# Reading nanobody substitutions against an ArsR family regulator

The target is an ArsR family transcriptional regulator from Desulfovibrionaceae, possibly just one domain of it.

Target sequence: MSKHYPEEVTESLRLHVLRSLVEVGGTTNDSILLTRAHKYAFESFGRDRFRAELRWMERNGLIEFKQIEDSDCYRVELLDYGNDVCHGREMLDGVQNPMLRR

The binder is a 123-residue nanobody, numbered sequentially along its chain rather than by an antibody scheme.

Starting sequence: QVQLVESGGGLVQAGGSLRLSCAASGSIGSIELMGWYRQAPGKERELVAAILSDGEIIYADSVKGRFTISRDNAKNTVYLQMNSLKPEDTAVYYCNFITSSYRGGEKDFYEYWGKGTPVTVSS

In silico complex, binder last:
């Protein structure tokens, strides 16, 4: 089944988020992740859309995505499954295959 | 109880330069990101530049080669050197700090914004 162009961009964003989490040591805040994503040509993703993607990733067991008490900040933590998907030890439809080029 | 104190904005001719600075006051935990955003009239706030705790620096494509972000960790201060300014750089510039601390064994994050400093570049 061929993928639509918007799905490929979204799947690439999700992999980028996983890679960013690995690079920063597994736990960070959603604004830091968005800032990193904007560096890699995901500037078209606004904060609301980006948070929707993080929630998708949480629903699929890749991350924990928790609002910090009484703030507009979210804590994002890489889970074991997310680490496995990021490194190609597991595969998940909806995340770009890390073993392919790009 | 962190306060961000911005300075350095103003009116400048096209081709000119400005240097913005922003210092955090108070006890602020571990700094994860220091950055600058800007918002022009009728437009959304956009990232200009950021420095992450590991030293990685990020610039918007529109400012690469003209703007330089730097920091003084001892003073919890971030700077933005803006060279070769253009009228399209006219905006209110906001500094942004993201910090972290541990609470009950969990790492929590806190986001702070300055009040903004206007920059006007005349042609």
């Amino acid at each position: 089944m061929s993928k639509h162009y918007p799905e490929e961009v979204t799947e690439s964003l999700r992999l980028h988020v996983l890679r960013s989490l690995v690079e920063v040591g597994g736990t960070t805040n959603d604004s830091i992740l968005l800032t990193r994503a904007h560096k890699y040509a995901f500037e078209s993703f606004g904060r609301d859309r980006f948070r929707a993607e993080l929630r998708w990733m949480e629903r699929n067991g890749l991350i924990e995505f928790k609002q910090i008490e009484d703030s507009d900040c979210y804590r994002v933590e890489l889970l074991d499954y997310g680490n496995d998907v990021c490194h190609g030890r597991e595969m998940l439809d909806g995340v770009q295959n890390p073993m392919l080029r790009r | 109880q962190v306060q961000l104190v911005e300075s350095g904005g103003g009116l400048v001719q096209a081709g000119g330069s400005l240097r913005l600075s922003c210092a955090a006051s108070g006890s602020i935990g571990s700094i994860e990101l220091m950055g600058w955003y800007r918002q022009a009239p009728g437009k959304e706030r956009e990232l200009v530049a950021a420095i992450l705790s590991d030293g990685e620096i990020i610039y918007a494509d529109s400012v690469k080669g003209r703007f330089t972000i730097s920091r003084d960790n001892a003073k919890n201060t971030v700077y933005l050197q803006m060279n070769s300014l253009k009228p399209e750089d006219t905006a209110v510039y906001y500094c942004n700090f993201i910090t972290s601390s541990y609470r009950g064994g969990e790492k929590d994050f806190y986001e702070y914004w300055g009040k903004g400093t206007p920059v006007t570049v005349s042609s």

The site on the target includes a helical stretch from S31 to Y40, strand residues T27 to N29 and R75, and loop residues such as E43 and D70 to C73. All structures and binding effects described here come from computation, not from experiment.

Each step makes substitutions in the best nanobody so far, called the parent, and is compared with it. The starting design has no reliable modelled position on the target.

## Step 1: L33M/I98L

Binder L33 in CDR1 and I98 in CDR3 have no assignable contacts in the starting design. What follows when both become other hydrophobic residues?

Result: Predicted binding is reduced, and the parent stays. The variant also lacks a dependable pose, so contacts cannot explain the difference.

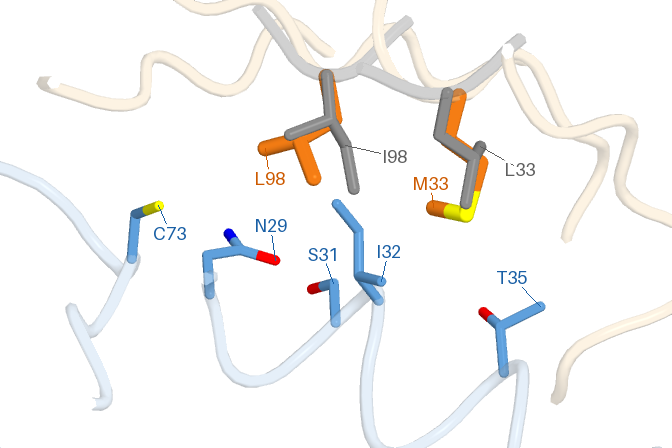
L33M/I98L near target N29, S31, I32 and T35, with old side chains gray, new ones orange and target residues blue. The close-ups each come from a single predicted structure, whose polar contacts are dashed; the description keeps to bonds found in a majority of the models.

## Step 2: R103D/K107Y/E111I

Binder R103, K107 and E111 are charged CDR3 residues with no established partners. How does the design fare with the first charge reversed and the others removed?

Result: The combination is predicted to weaken binding and is dropped. The pose remains uncertain, leaving no structural explanation.

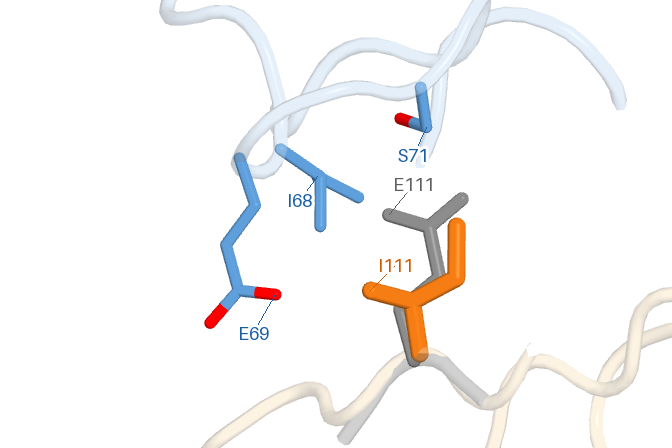
E111I near target I68, E69 and S71, with the old binder overlaid on the new pose.

## Step 3: I98V/Y110R

Neither I98 nor Y110 in the binder's CDR3 has known contacts. What does shortening the first and giving the second a positive charge do?

Result: Predicted binding is improved, and this becomes the parent. A credible pose appears, with V98 resting against target N29 and I32 and R110 grazing target C73. The smaller branched side chain may let the surfaces meet, although either substitution could be responsible.

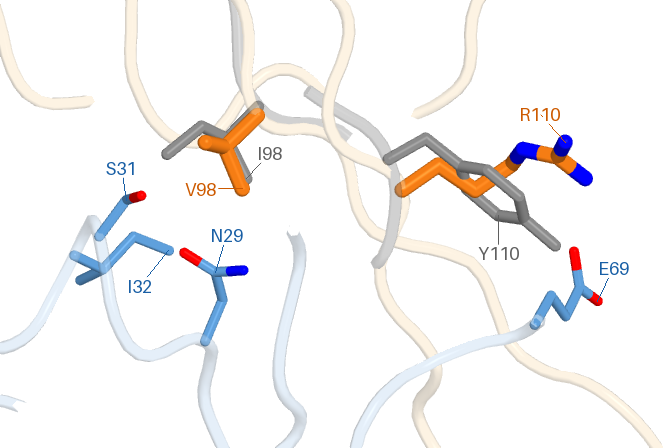
I98V/Y110R with target N29, S31, I32 and E69.

## Step 4: Y59D

Binder Y59 in CDR2 only brushes target E43. Does it matter if this aromatic residue becomes an acid?

Result: Predicted binding is essentially unchanged, so the parent is kept. D59 brushes target E43 just as lightly. The position is probably too peripheral for even a like charge to count for much.

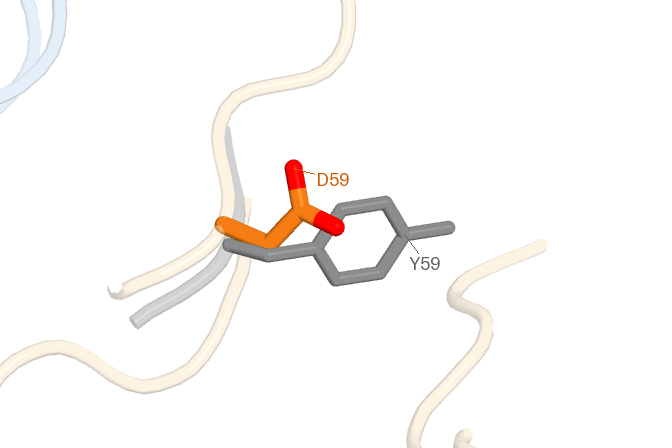
Y59D, with no target residue close enough to be drawn.

## Step 5: L52V/K107R/E111D

Binder L52 in CDR2 lightly touches target T35 and R36, and K107 makes a backbone hydrogen bond with target R75. Binder E111 hydrogen-bonds to target S31, lies against C73 and sits near the like-charged D30. What is the effect of a chemically conservative substitution at each?

Result: Together they are predicted to weaken binding greatly and are discarded. No reliable pose remains. Aspartate may be too short to reach glutamate's partners, but its share cannot be separated from the others.

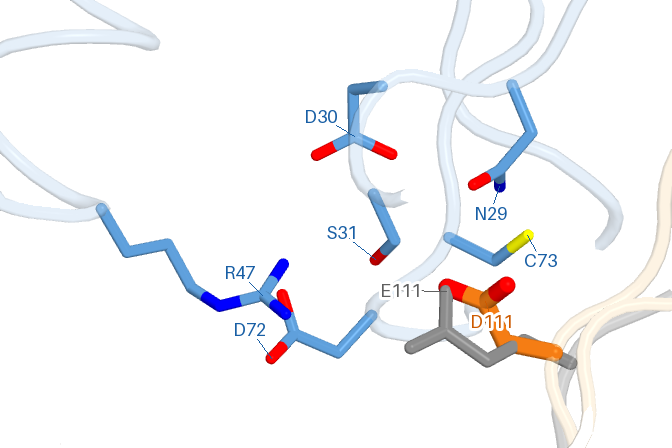
E111D overlaid on the parent's pose, near target D30, S31, R47 and C73.

## Step 6: I58V/Y59F/D108N

Binder I58 in CDR2 lies against target T35 and K39, while its neighbour Y59 skims target E43. Binder D108 in CDR3 makes faint contact with target I68 and R75. What comes of removing a methyl group, a hydroxyl and a charge, respectively?

Result: Predicted binding is greatly improved, and all three substitutions enter the parent. V58 keeps target T35 and K39 and adds H38. F59 has no consistent contact, N108 only grazes target R75, and the unchanged binder F109 now settles against that arginine. Better seating of both loops is a plausible reason, though no single substitution can take the credit.

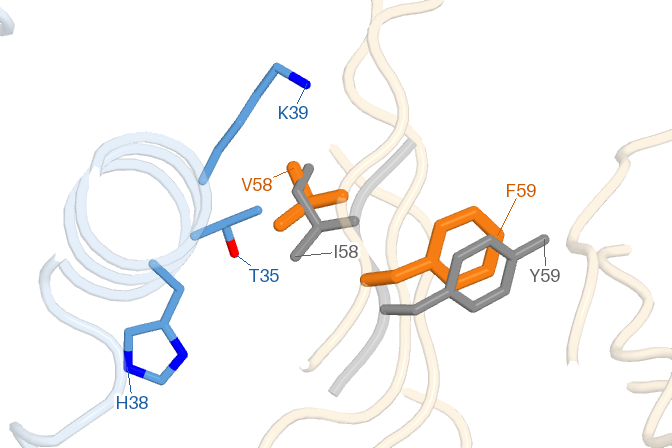
I58V/Y59F with target T35, H38 and K39.

## Step 7: L33A/V98I/Y102G

Binder L33 rests on target I32 and T35, V98 rests on target N29 and I32, and Y102 in CDR3 has no lasting contact. What happens when positions 33 and 102 shrink and position 98 returns to isoleucine?

Result: Predicted binding is sharply reduced, and the parent stands. The nanobody can no longer be placed reliably. Packing around target I32 may be disturbed from both sides, and glycine could also loosen CDR3.

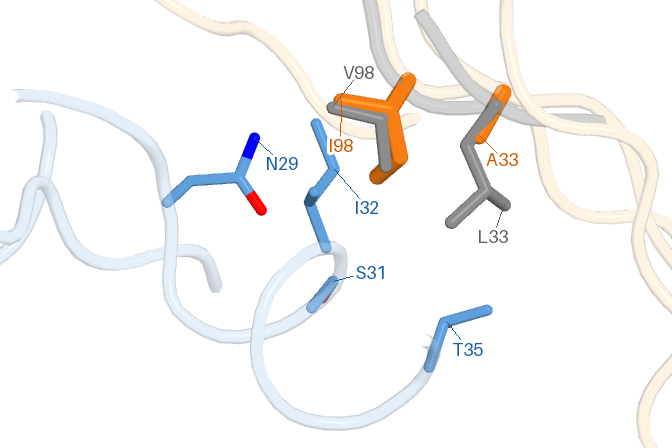
L33A/V98I with target N29, S31, I32 and T35.

## Step 8: A50L/V98S

Binder A50 in CDR2 just reaches target T35, and V98 sits against target N29 and I32. How do a larger residue at 50 and a small polar one at 98 perform?

Result: This pair is predicted to weaken binding severely and is not kept. The model yields no trustworthy pose. Leucine may crowd the interface while serine gives up valine's nonpolar surface, but the effects are not separated.

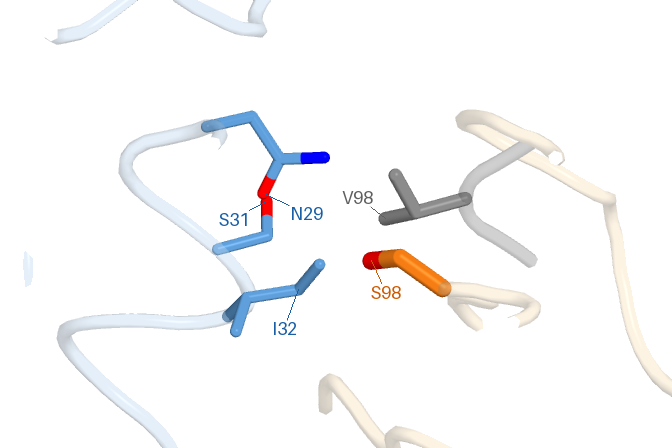
V98S with target N29, S31 and I32.

## Step 9: A50T

Binder A50 has only its slight contact with target T35. What does threonine, a modestly larger and more polar residue, do here on its own?

Result: Predicted binding is greatly reduced, so alanine stays. T50 still grazes target T35, but binder L33 and L47 lose their packing against that residue, and binder I57 loses a backbone hydrogen bond with target K39. The added bulk probably shifts the nanobody against the helix, showing how a residue with little direct contact can affect its neighbours.

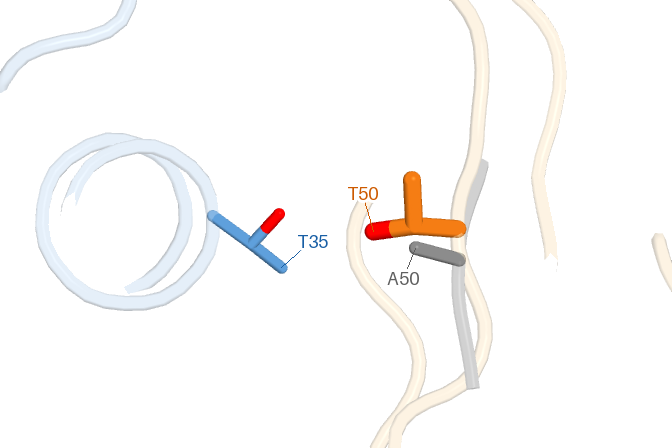
A50T beside target T35.

## Step 10: L33K

Binder L33 makes nonpolar contact with target I32 and T35. How does a long, positively charged side chain compare?

Result: Lysine is predicted to strengthen binding and joins the parent. K33 still lies against target I32 and now hydrogen-bonds to target S31 and T35. Its hydrocarbon stem probably stands in for leucine while its amino group reaches the hydroxyls.

Elsewhere, binder E56 gains a salt bridge with target R36, and binder F109 gains packing on target I68. Binder E44 moves away from the like-charged target D48, although binder E111 approaches target D72, and binder E32 and L52 lose some packing.

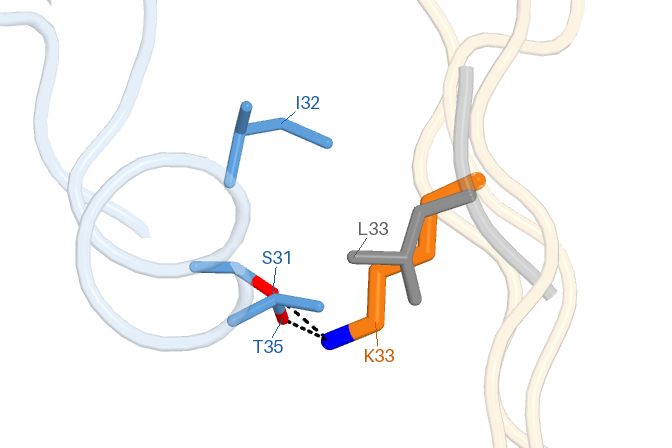
L33K with target S31, I32 and T35.

## Step 11: K33R/E56V/R110T

Binder K33 bonds to target S31 and T35 and rests on I32. Binder E56 in CDR2 forms salt bridges with target R36 and K39, while R110 skims target D70, S71 and C73. What results from swapping the first base for another and neutralizing the other two positions?

Result: Predicted binding falls steeply, and the parent is retained. R33 keeps similar partners, now bonding to the backbone of target S31. V56 still touches target K39 but cannot form salt bridges, and T110 has no regular contact. Hydrogen bonds from binder D61 to target E43 and from binder E111 to target S31 also disappear. Losing the acid at 56 is a likely contributor, though it is not tested alone.

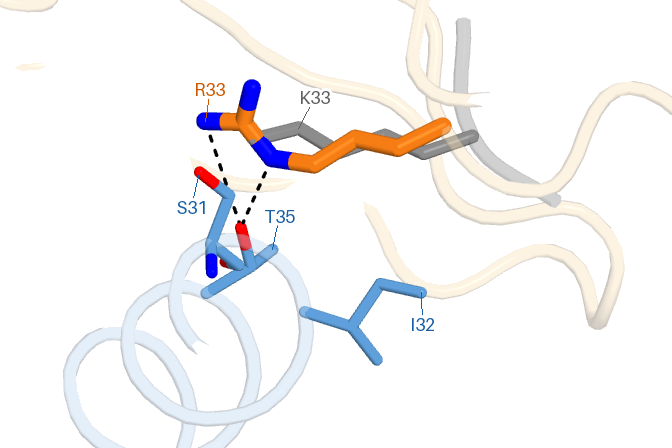
K33R with target S31, I32 and T35.

## Step 12: I57F/E106R/F109A

Binder I57 in CDR2 lightly touches target K39, and E106 in CDR3 forms a salt bridge with target R75. Binder F109 lies against target T28, N29, I68 and R75, with a backbone hydrogen bond to S71. What follows from adding a ring, reversing a charge and removing a ring?

Result: The set is predicted to weaken binding and is set aside. F57 gains a backbone hydrogen bond with target K39, but R106 puts a positive charge beside target R75. A109 keeps the backbone bond and packs only on target N29 and C73. Binder E56 also loses its bridge to target R36. Repulsion and reduced packing probably outweigh the gains.

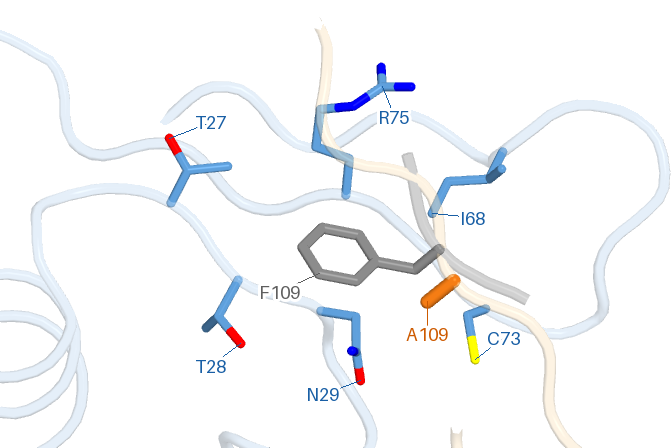
F109A with target T28, N29, I68, C73 and R75.

## Step 13: L52N/F109W/R110K

Binder L52 brushes target I32, T35 and R36. Binder F109 covers target T28, N29, I68 and R75, and R110 skims the target loop around S71. How do a polar residue, a bigger ring and a different base fare?

Result: Predicted binding is much reduced, and none is carried forward. No dependable pose is found. Tryptophan may be too large for phenylalanine's place, or asparagine may suit the helix surface poorly.

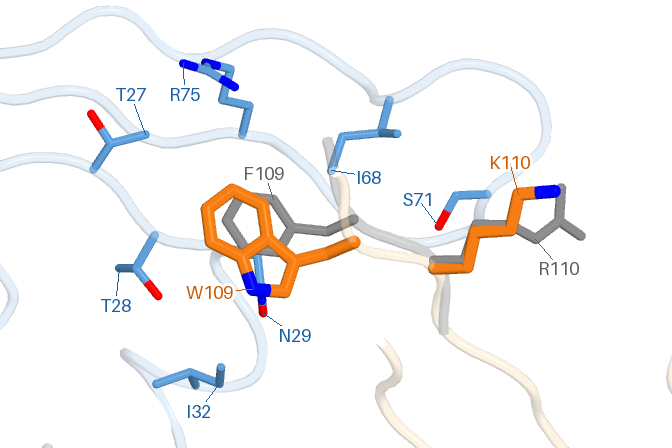
F109W/R110K with target T28, N29, I68, S71 and R75.

## Step 14: A50Y

Binder A50 still makes only glancing contact with target T35. What does a large aromatic side chain do there?

Result: Tyrosine is predicted to weaken binding drastically, and the parent is unchanged. The pose becomes unreliable. As with threonine, the likely explanation is that this position has little room beyond a methyl group.

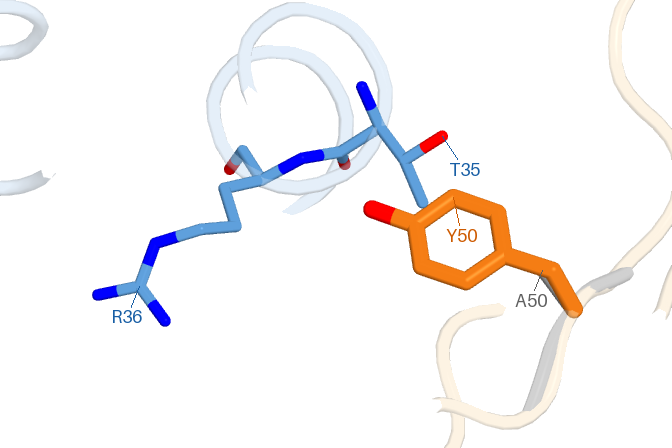
A50Y overlaid on the parent's pose, near target T35 and R36.

## Step 15: V98A

In the current parent, binder V98 only lightly touches target N29 and S31. What is the effect of trimming it to alanine?

Result: Predicted binding is greatly reduced, so valine remains. A98 grazes target S31 and I32. Binder E111 draws away from target D72, while binder K33 and L52 gain packing on target T35. These shifts do not explain so large a loss; valine may help hold the shape of CDR3.

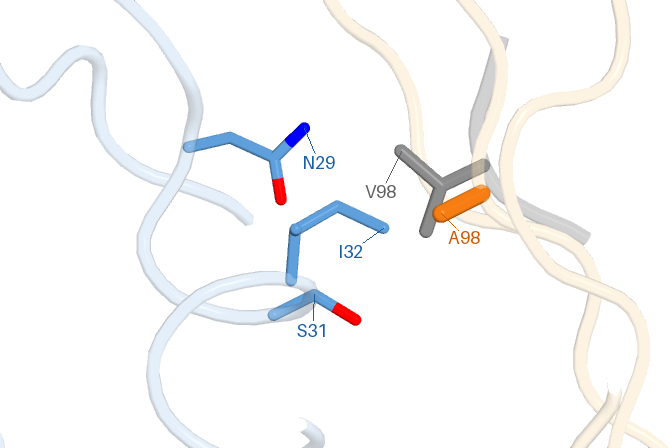
V98A with target N29, S31 and I32.

## Step 16: A50S/F109L

Binder A50 sits at the edge of target T35, and the F109 ring spans target T28, N29, I68 and R75. What happens with an added hydroxyl at 50 and an aliphatic side chain at 109?

Result: A large drop in binding is predicted, and the parent is kept. The model offers no reliable placement. Even serine may be too large or polar at 50, and leucine lacks the flat face that can lie against an arginine. Either could account for the drop.

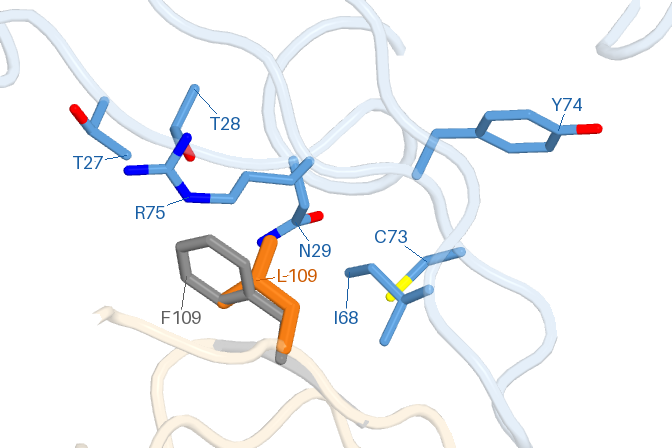
F109L overlaid on the parent's pose, near target T28, N29, I68 and R75.

## Step 17: K33I/F109M/E111F

Binder K33 hydrogen-bonds to target S31 and T35, and F109 covers the patch around target I68 and R75. Binder E111 forms a salt bridge with target R47, bonds to S31 and, through the backbone, to S71, and lies against D72 and C73. How do hydrophobic replacements at all three compare?

Result: They are predicted to weaken binding markedly and are discarded. No credible pose survives. Isoleucine and phenylalanine cannot supply the polar side-chain bonds of K33 and E111, which probably contributes, as may the missing ring at 109.

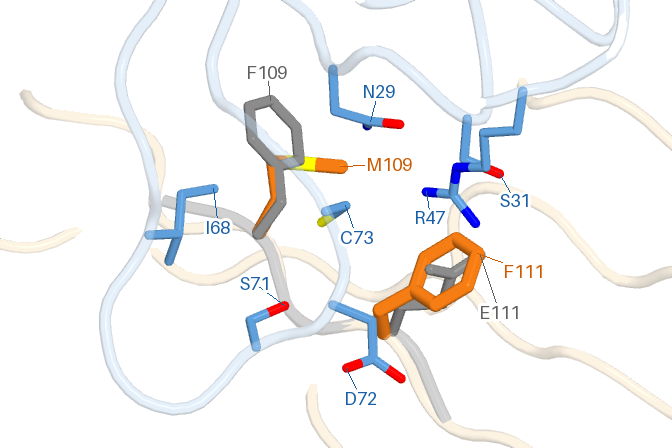
F109M/E111F overlaid on the parent's pose, near target S31, R47, I68, S71 and C73.

## Step 18: L52V

Binder L52 has light contacts with target I32, T35 and R36. What does the shorter valine do as the only substitution?

Result: Predicted binding is reduced, and leucine is retained. V52 packs against target T35 but no longer reaches I32 or R36. Leucine's broader reach may matter more than one closer contact.

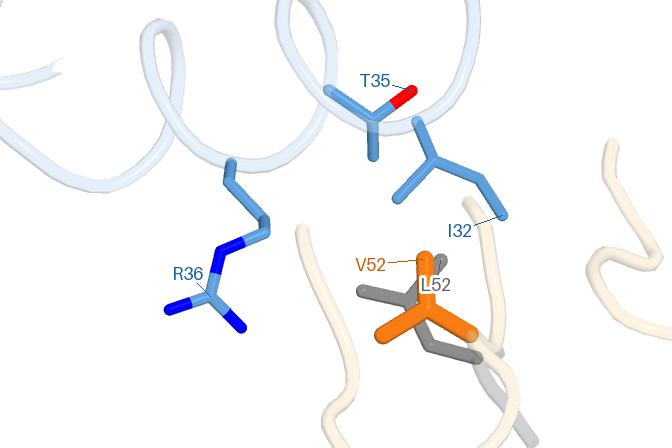
L52V with target I32, T35 and R36.

## Step 19: E32R/L52D/N96A

Binder E32 in CDR1 grazes target I32, L52 brushes target I32, T35 and R36, and N96 at the base of CDR3 just meets target S31. What comes of reversing a charge, adding an acid and removing an amide?

Result: Predicted binding is far weaker, and the parent stays. With no reliable pose, the cause is uncertain. Aspartate, like valine and asparagine before it, may fail to replace leucine's nonpolar reach.

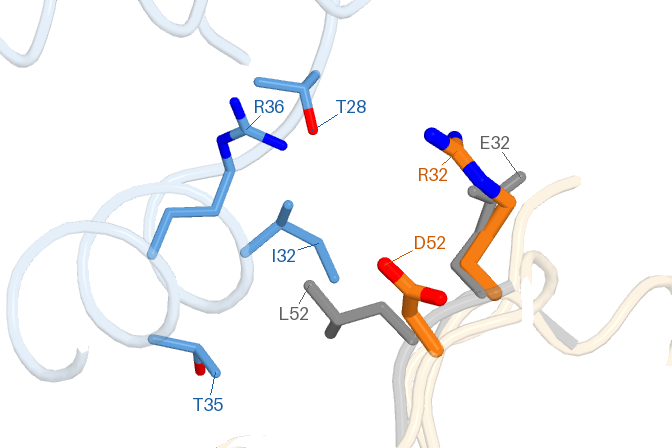
E32R/L52D overlaid on the parent's pose, near target T28, I32, T35 and R36.

## The design carrying L33K/I58V/Y59F/I98V/D108N/Y110R

The best design is the one from step 10, which also carries the substitutions of steps 3 and 6. Its predicted binding is greatly improved over the start, and its interface is modelled with confidence.

Final sequence: QVQLVESGGGLVQAGGSLRLSCAASGSIGSIEKMGWYRQAPGKERELVAAILSDGEIVFADSVKGRFTISRDNAKNTVYLQMNSLKPEDTAVYYCNFVTSSYRGGEKNFREYWGKGTPVTVSS

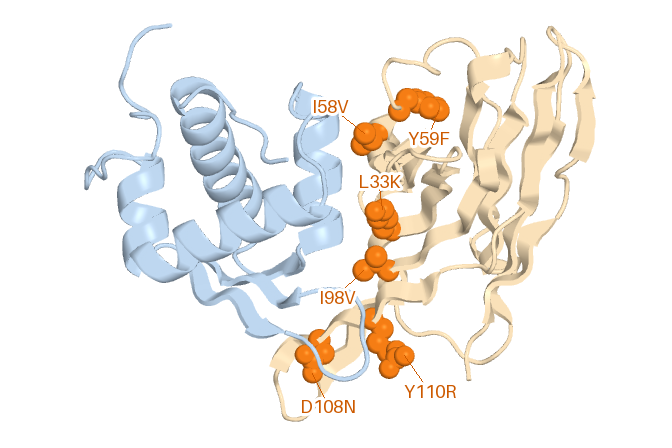
The whole final complex, with the target pale blue, the binder pale orange and side chains that differ from the start as orange spheres.

## What this target wants from a binder

Along the target helix, the predictions favor lysine at binder position 33, bonding to target S31 and T35 while resting on I32. They also favor a design with an acid at 56, paired with target R36 and K39, and valine at 58, against target T35 and K39. Binder framework residue D61 adds a backbone hydrogen bond with target E43, despite their like charges.

In CDR3, the favored design places phenylalanine at 109 across target T28, N29, I68 and R75. Glutamate at 106 pairs with target R75, supported by a backbone bond from binder K107, and glutamate at 111 reaches target S31 and R47. Positions 56, 58, 106, 107, 109 and 111 change only in combinations, so their individual preferences remain inferences.

Single substitutions show that lightly touching residues matter too: the predictions favor alanine at binder position 50, leucine at 52 and valine at 98, whereas 59 appears tolerant. They argue against enlarging 50 or shortening 52 or 98 and, less directly, against removing the interface acids, replacing the ring at 109 or putting a positive charge beside target R75.